# Shaping a nanobody against tRNA wybutosine-synthesizing protein 3

The target is tRNA wybutosine-synthesizing protein 3 from Saccharomycetales: MARQNPFDQKKASILAEIQSLQPDLSPKGDVDVLCYPIMELINSHNDMVTTSSCSGRLSVFIEGTKSHNGLQKSGGKGEGGRWLYVTHDVNEVRGWLDKINPDTFTFAQEDFTHLIGDSVSGKRLALYKYEPFILHVKCRDFAVASKLYNTAMSCGFRESGIGSNNLVAIRINIRLDIPIGFLDETTNKITCCVFPHYIKFIDELTVSKFEENKKKMQVFYDRVESNMFETAGVNTSLD

The starting binder is a nanobody (VHH): QVQLQESGGGLVQAGGSLRLSCAASGNTSSIGIIGWYRQAPGKEREFVAAILRSGSTNYADSVKGRFTISRDNAKNTVYLQMNSLKPEDTAVYYCASGFLLYWGQGTQVTVSS

Co-folded model of the target and the binder:
């Protein structure tokens, strides 16, 4: 006779699915191997299970067309959006421009305002983004969710929140969101509004963001370990 | 490539004790957390206990106070001391590591009333 808590059943199902996806844990760049330690830690807790994660990435993409609903908030992947470059690996940040088709960009040498037309808001932008670590954790009850949330907040994850069904979003504001140009619909090339040296500058800024993100992930790991797990040794009440 | 091998299972009367071992071999430098899971016939595999490299622990509510997980990092071995065993503890016990990538073969624990 077992009083099966719905959380226990859900966690077992999620872990079984994770195990069945073992080939997807390959280091093929889509699997966030940098998230494995924090996912392992959280999933080793009776009252928590991870549901989704992203370790952080650089992306360069062209916005899709958004005619009616205006769902811009989610990064502009809409109709016809296209990735130019994506990486989760800090070592792949520098030199990305040299890795894409050189005919993709035209670097504006003169006034490009005549190419914009009536409004910049009507243009499909080329966006250079850094997006940080994000983690979703389902918790057994509100007490656990609250404790995890407070742990995240104490580490500077100030965009974190508790949703329905005790789902905790762990979110931090380590971002870049930089328009670098717009699509010229007549040539299907991107008019790049910045000099190539500016691209190198923001690449260095992105490397710095990767390092900051990595440090924050480690701080979060350590704080989850200390706050959510029982110590085996002596607990001292020091201030 | 990590190999995990459980041992120490067997038949025991209710109220009795058993100590399970999980020996790790291979590329053990990548192992930080080892967890114990169990699966009774007709039931889903469930979490029992986990121990971090630091020695910090977490337990399922059904075993807290009765089971103790410990590790000997020099021997790459994790132990599960199971006291005050109940018939409900009857299951195959597995150790796992590497974000559930590496599992042992399991050891049977049977608690008779």
């Amino acid at each position: 006779m077992a009083r099966q808590n719905p959380f226990d059943q859900k966690k077992a199902s999620i872990l079984a699915e994770i195990q069945s996806l073992q080939p997807d844990l390959s280091p093929k760049g889509d699997v966030d191997v940098l998230c494995y330690p924090i996912m392992e830690l959280i999933n080793s807790h009776n009252d928590m299970v991870t549901t989704s994660s992203c370790s952080g990435r650089l992306s360069v993409f062209i916005e899709g067309t958004k005619s009616h609903n205006g769902l811009q908030k989610s990064g502009g992947k809409g109709e016809g959006g296209r990735w130019l470059y994506v990486t989760h690996d800090v070592n792949e940040v520098r030199g990305w421009l040299d890795k894409i088709n050189p005919d993709t960009f035209t670097f504006a040498q003169e006034d490009f305002t005549h190419l914009i037309g009536d409004s910049v808001s009507g243009k499909r932008l080329a966006l250079y983004k850094y997006e940080p670590f994000i983690l979703h954790v389902k918790c057994r009850d509100f007490a656990v969710a609250s404790k995890l949330y407070n742990t995240a907040m104490s580490c500077g994850f100030r965009e974190s929140g508790i949703g329905s069904n005790n789902l905790v979003a762990i979110r931090i504001n380590i971002r870049l969101d930089i328009p670098i140009g717009f699509l010229d619909e007549t040539t299907n090339k991107i008019t790049c509004c910045v000099f190539p040296h500016y691209i190198k500058f923001i690449d260095e800024l992105t490397v710095s963001k990767f390092e900051e993100n990595k440090k924050k992930m480690q701080v979060f790991y350590d704080r989850v370990e200390s706050n959510m797990f029982e110590t085996a040794g002596v607990n001292t009440s020091l201030d | 490539q990590v190999q995990l091998q459980e041992s120490g299972g067997g038949l025991v009367q209710a109220g009795g004790s058993l100590r399970l071992s999980c020996a790790a071999s291979g590329n053990t430098s990548s192992i930080g957390i080892i967890g114990w899971y169990r699966q009774a016939p007709g039931k889903e595999r469930e979490f029992v206990a986990a121990i971090l490299r630091s020695g910090s622990t977490n337990y399922a509510d059904s075993v807290k106070g009765r089971f103790t997980i410990s590790r000997d990092n020099a021997k790459n071995t994790v132990y599960l001391q199971m006291n005050s065993l109940k018939p409900e503890d009857t299951a195959v016990y597995y150790c796992a590591s590497g974000f559930l990538l590496y599992w042992g073969q399991g050891t049977q624990v049977t608690v008779s009333s």

The site combines target helix residues, including L15, Q19, E40, L41, S44 and E225, with the loop residues H45, N46, F229 and E230. Of the nanobody's binding loops, CDR1 initially meets target E40 and L41, CDR2 spans the surface from target S44 to E230, and CDR3 lies over target L15 and E40. Residues are numbered sequentially along each chain, without an antibody numbering scheme.

All structures and binding outcomes here are computed predictions, not experimental measurements. Each mutant is made from, and compared with, the best design so far, called the incumbent.

## CDR1 and CDR2 beside target Y221 and E225

G32K, in CDR1, seems to help predicted binding. The glycine has no steady contact with the target, and the longer lysine only grazes target Y221, too little to explain the gain. K32 is carried forward.

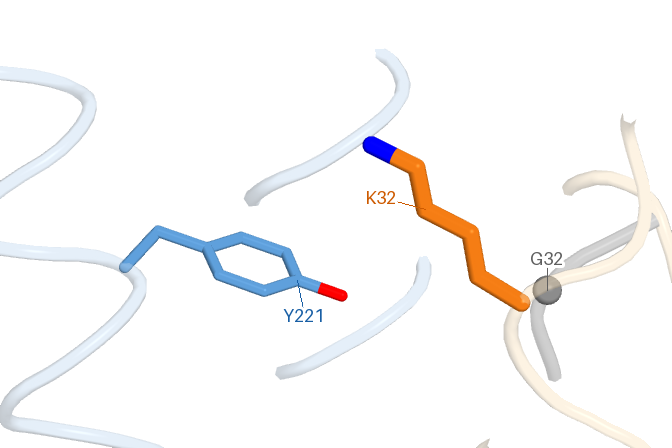
G32K beside target Y221, with the old side chain in gray, the new one in orange and the target in blue. These views use one predicted model apiece and draw its polar contacts as dashes; some don't hold up in repeat predictions, and the text doesn't count them.

With the incumbent as the baseline, the CDR2 pair S54N and S56G raises predicted affinity. S54 hydrogen-bonds to target E225, whereas N54 rests against it. G56 keeps light contact with target F229 and E230 but gives up the serine's other glancing contacts. Glycine may let the loop turn more easily, although neither mutation is tested alone. Both are kept.

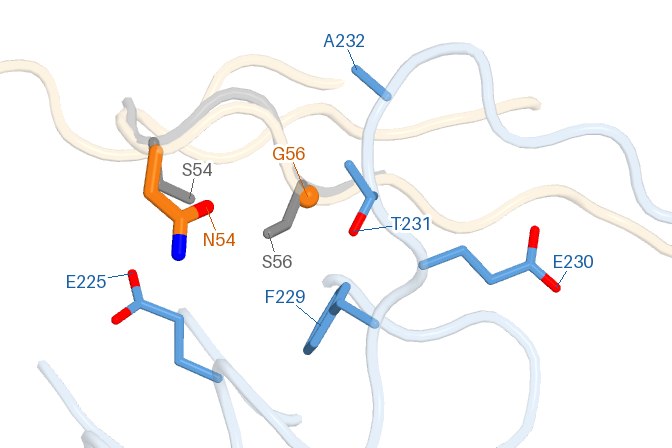
S54N and S56G near target E225, F229 and E230.

## Around target E40

All told, the mutant carrying T57I and F99R is predicted to bind more weakly. In CDR2, I57 preserves the backbone hydrogen bond to target E230 and adds packing against E230 and A232. In CDR3, F99 lies against target I18, M39, E40 and N43, while R99, in a shifted pose, meets only Y36 and E40 and loses its backbone hydrogen bond to E40. Lost nonpolar packing may contribute, but the mutations cannot be separated. Neither is kept.

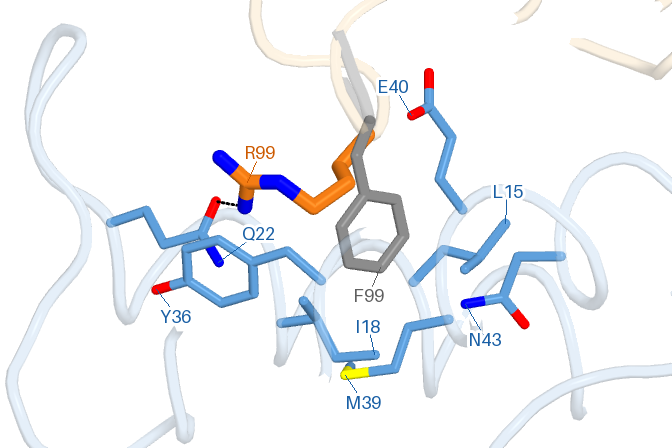
F99R among target I18, Y36, M39, E40 and N43.

I33V, in CDR1, is unfavorable for predicted binding. Isoleucine reaches target E40, L41 and S44, whereas valine, one carbon smaller, reaches only E40. The extra carbon probably helps cover this helix face, and I33 stays.

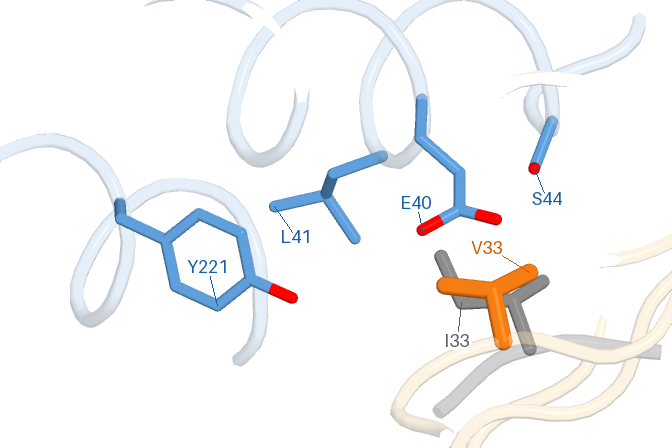
I33V beside target E40, L41 and S44.

Combining Y59N with G98A seems to hurt modelled binding. In CDR2, either residue at 59 brushes target N46, and asparagine also brushes E230. In CDR3, A98 retains the glycine's backbone hydrogen bond to target E40. Binder D61 no longer sits near the like charge of target D47, which should if anything help, so the contacts do not explain the decline. The incumbent stands.

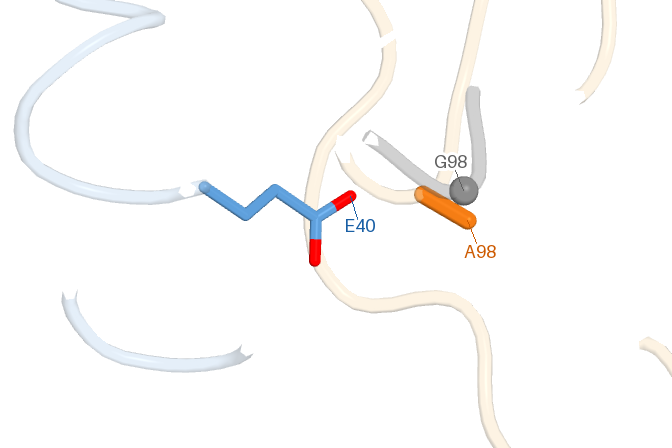
G98A beside target E40.

## CDR2 along the target loops, and CDR3 at target L15

Relative to the incumbent, G56L with N58D lowers predicted affinity sharply, and the mutant cannot be placed reliably on the target. Beforehand, G56 skims target F229 and E230, while N58 hydrogen-bonds to target H45 and the backbone of N46 and nestles against H45 and F229. Aspartate has a similar shape but trades the amide's hydrogen-bond donor for a negative charge. That could disrupt this network, although leucine might also crowd the loop. Both are dropped.

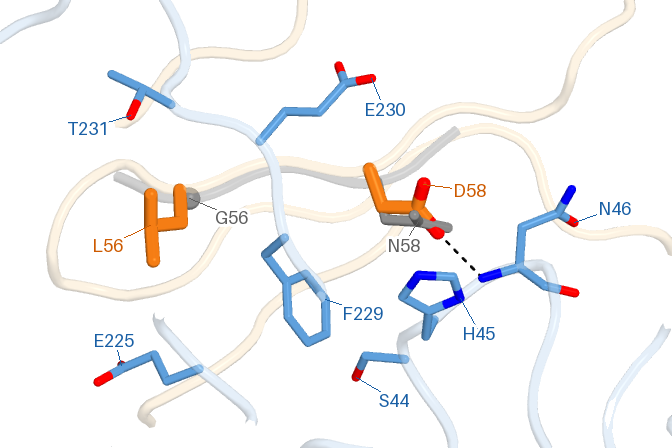
G56L and N58D near target H45, N46, F229 and E230.

Taken as a whole, the G56N, L100F and L101K mutant is expected to bind more strongly. Where glycine makes only light contact, N56 hydrogen-bonds to the backbone of target E225 and packs against F229 and E230, while binder N54 loosens its contact with E225. In CDR3, F100 covers target L15 and Q19 as leucine does, and K101 gives up packing against target L25 without finding a steady partner. The new hydrogen bond is a plausible but unproven source of the gain. All three mutations join the incumbent.

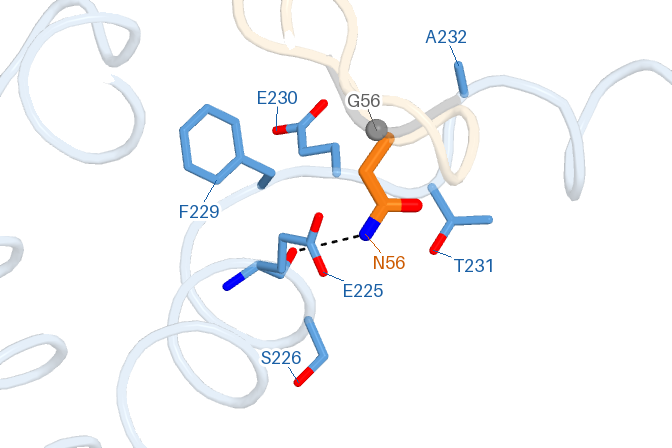
G56N near target E225, F229 and E230.

N58L is strongly unfavorable for predicted binding, leaving no trustworthy model of the complex. Leucine is close to asparagine in size, but its side chain cannot hydrogen-bond to target H45 or the backbone of N46. Because this mutation comes alone, it suggests that the position needs polar chemistry as well as bulk. N58 stays.

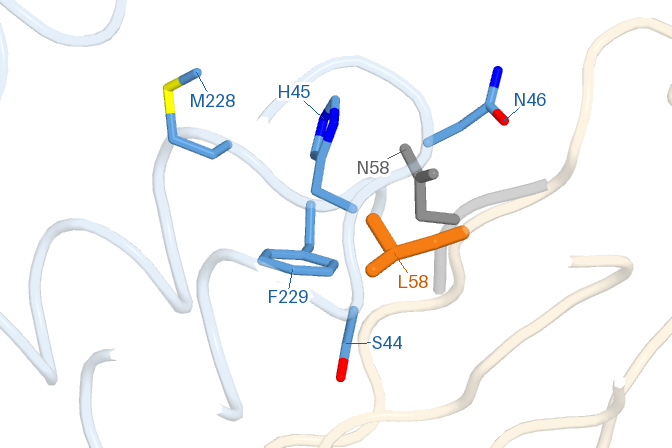
N58L overlaid on the earlier design's pose, beside target H45, N46 and F229.

Y59R with F100Y seems not to matter for predicted binding. In place of the tyrosine's faint touch on target N46, R59 forms a salt bridge with target E230. Y100 keeps the ring's contacts with target L15 and Q19. Elsewhere, binder F47 and A50 lose their packing against target S44, and binder N56 against target F229, so gains and losses may cancel. The incumbent is unchanged.

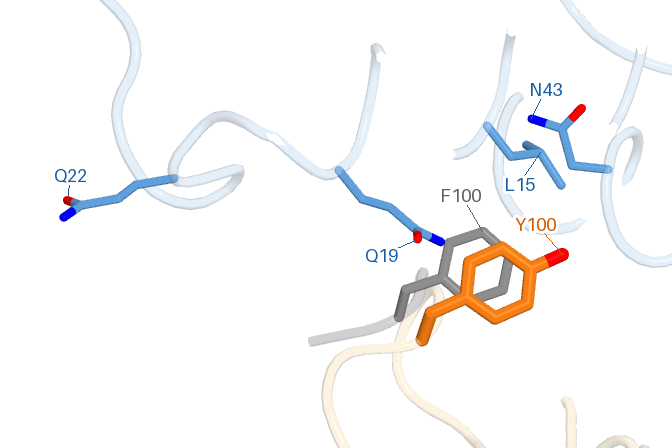
F100Y beside target L15 and Q19.

Against the incumbent, the combination of N54L, N56G and F100H greatly lowers computed affinity. L54 sits more firmly on target E225 than asparagine does, but G56 forfeits the hydrogen bond to that residue's backbone and only skims target F229 and E230. The more polar H100 merely grazes target L15 and Q19. The pose shifts, and binder F47 and A50 come away from target S44. Looser contact in both CDR2 and CDR3 may account for the drop, and none of the mutations is kept.

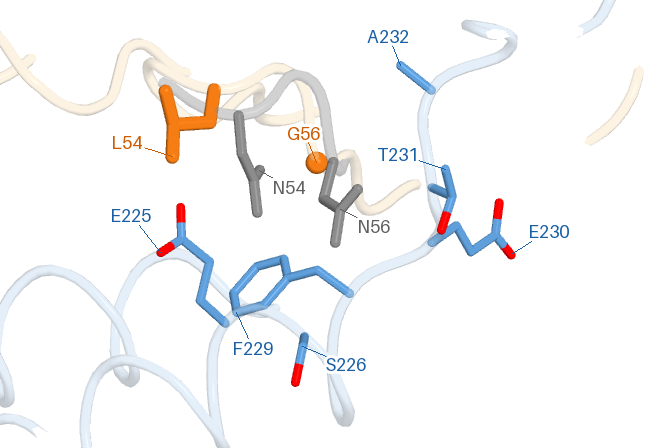
N54L and N56G near target E225, F229 and E230.

## The helix face from target E40 to S44

Overall, the I33V, L52V and N58F mutant is predicted to bind far more weakly, with no dependable placement. In the incumbent, I33 covers target E40 and L41, and L52 bridges target L41, E225 and F229. Valine shortens both side chains, while phenylalanine removes the amide that bonds to target H45 and N46. The result agrees with the single mutants at 33 and 58 but cannot reveal the effect of L52V. All are discarded.

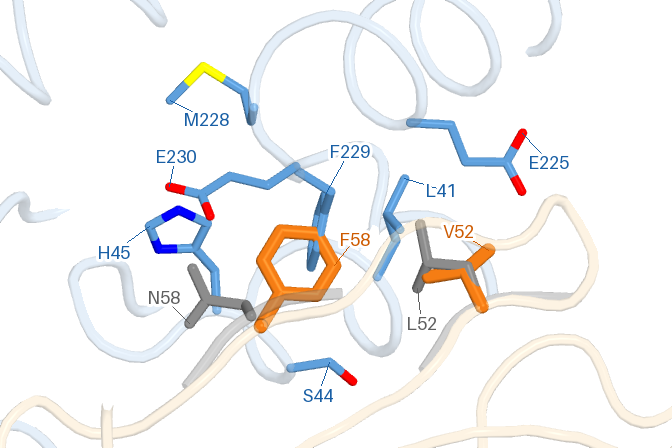
L52V and N58F overlaid on the earlier design's pose, near target L41, H45, E225 and F229.

F99W is unfavorable for modelled binding. The larger ring keeps contact with target I18, M39, E40 and N43 and exchanges Y36 for L25, but the backbone hydrogen bond to target Q22 disappears. Binder F47 and A50 also lose their packing against target S44, suggesting that making room for tryptophan disturbs the wider fit. The incumbent remains.

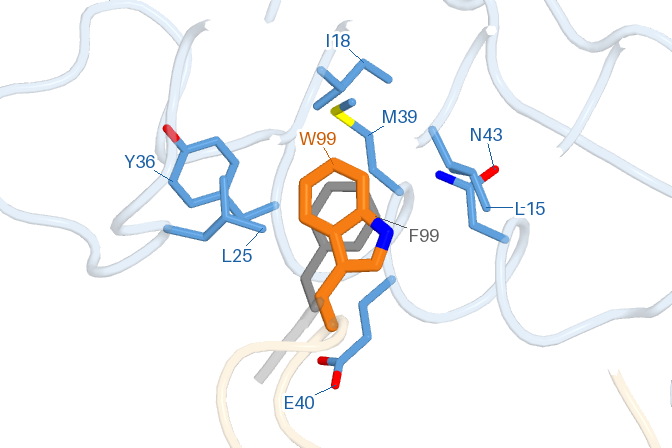
F99W among target I18, L25, Y36, M39 and E40.

A50V together with F99N seems to help predicted binding. In CDR2, V50 presents a larger nonpolar group than alanine to the same target residue, S44. Of the phenylalanine's broad contacts, N99 retains only packing against target E40. The pose shifts, so that binder F100 trades target Q19 for N43, binder F47 leaves target S44, and binder G98 loses its hydrogen bond to target E40. These changes are mostly losses and do not readily explain the gain. Both mutations are carried forward, with neither credited alone.

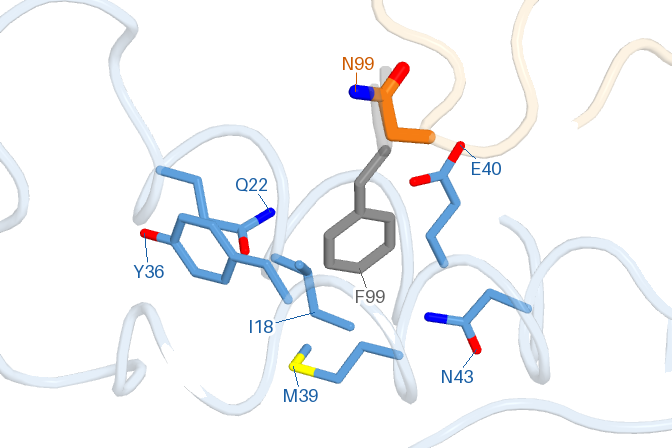
F99N among target I18, Y36, M39, E40 and N43.

## CDR2 between target L41 and F229

With the incumbent as the baseline, L52N plus N58P lowers expected affinity steeply, and no reliable complex emerges. Asparagine puts a polar group where leucine lies against target L41, E225 and F229. Proline cannot reproduce the hydrogen bonds from N58 to target H45 and N46, and it also constrains the backbone. Either could be damaging, and neither is kept.

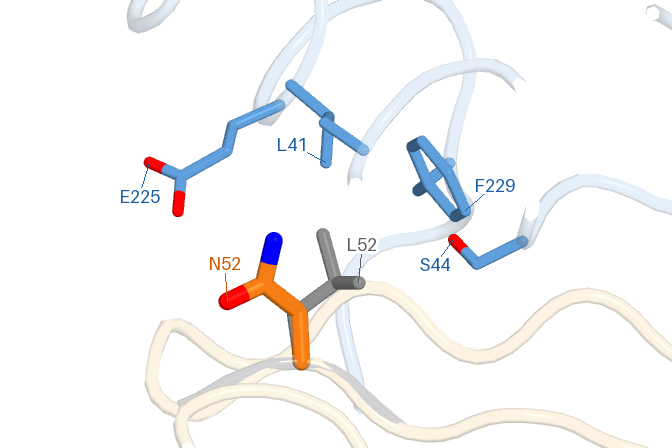
L52N overlaid on the earlier design's pose, near target L41, E225 and F229.

All told, the L52F, G55L and F100G mutant is predicted to bind far more weakly, and its position on the target is uncertain. Phenylalanine may overfill the leucine's space between target L41 and F229. L55 adds bulk where glycine just reaches target A232, and G100 removes the ring that covers target L15 and N43. Their separate effects are unknown, and the incumbent is retained.

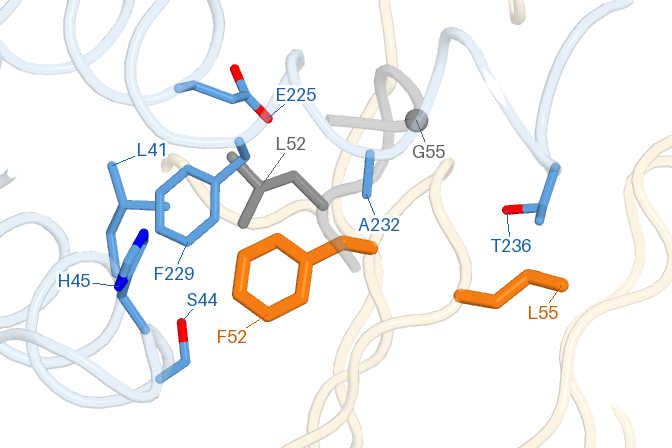
L52F and G55L near target L41, E225, F229 and A232.

## The whole interface

The best design carries G32K, A50V, S54N, S56N, F99N, L100F and L101K. It has a confidently modelled interface and is predicted to bind far better than the starting nanobody.

Its sequence is: QVQLQESGGGLVQAGGSLRLSCAASGNTSSIKIIGWYRQAPGKEREFVAVILRNGNTNYADSVKGRFTISRDNAKNTVYLQMNSLKPEDTAVYYCASGNFKYWGQGTQVTVSS

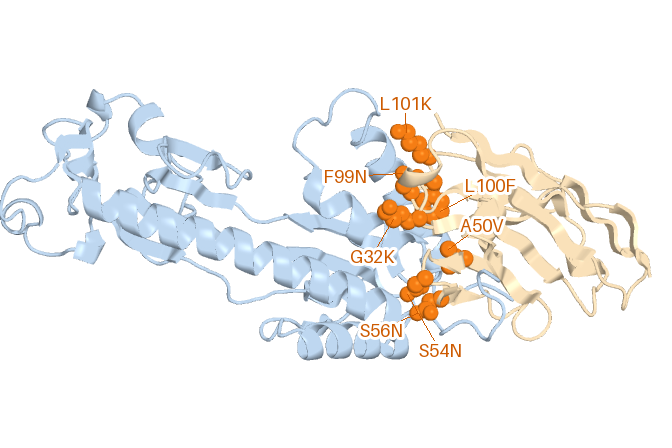
The final complex, with the target in pale blue, the binder in pale orange and the side chains that differ from the start as orange spheres.

The predictions favor a binder anchored through CDR2. The clearest preferences are asparagine at 58, bonding to target H45 and the backbone of N46, and, in CDR1, isoleucine over valine at 33, against target E40, L41 and S44. The backbone of binder T57 pairs with that of target E230, and lysine is preferred to glycine at binder position 32 for reasons the contacts leave open.

Combined mutations give more tentative support to leucine at 52 between target L41 and F229, asparagine at 56 by the backbone of target E225, valine at 50 paired with asparagine at 99, and phenylalanine or tyrosine at 100 over target L15. The predictions argue against removing the amide at 58, shortening the side chain at 33 or enlarging the ring at 99.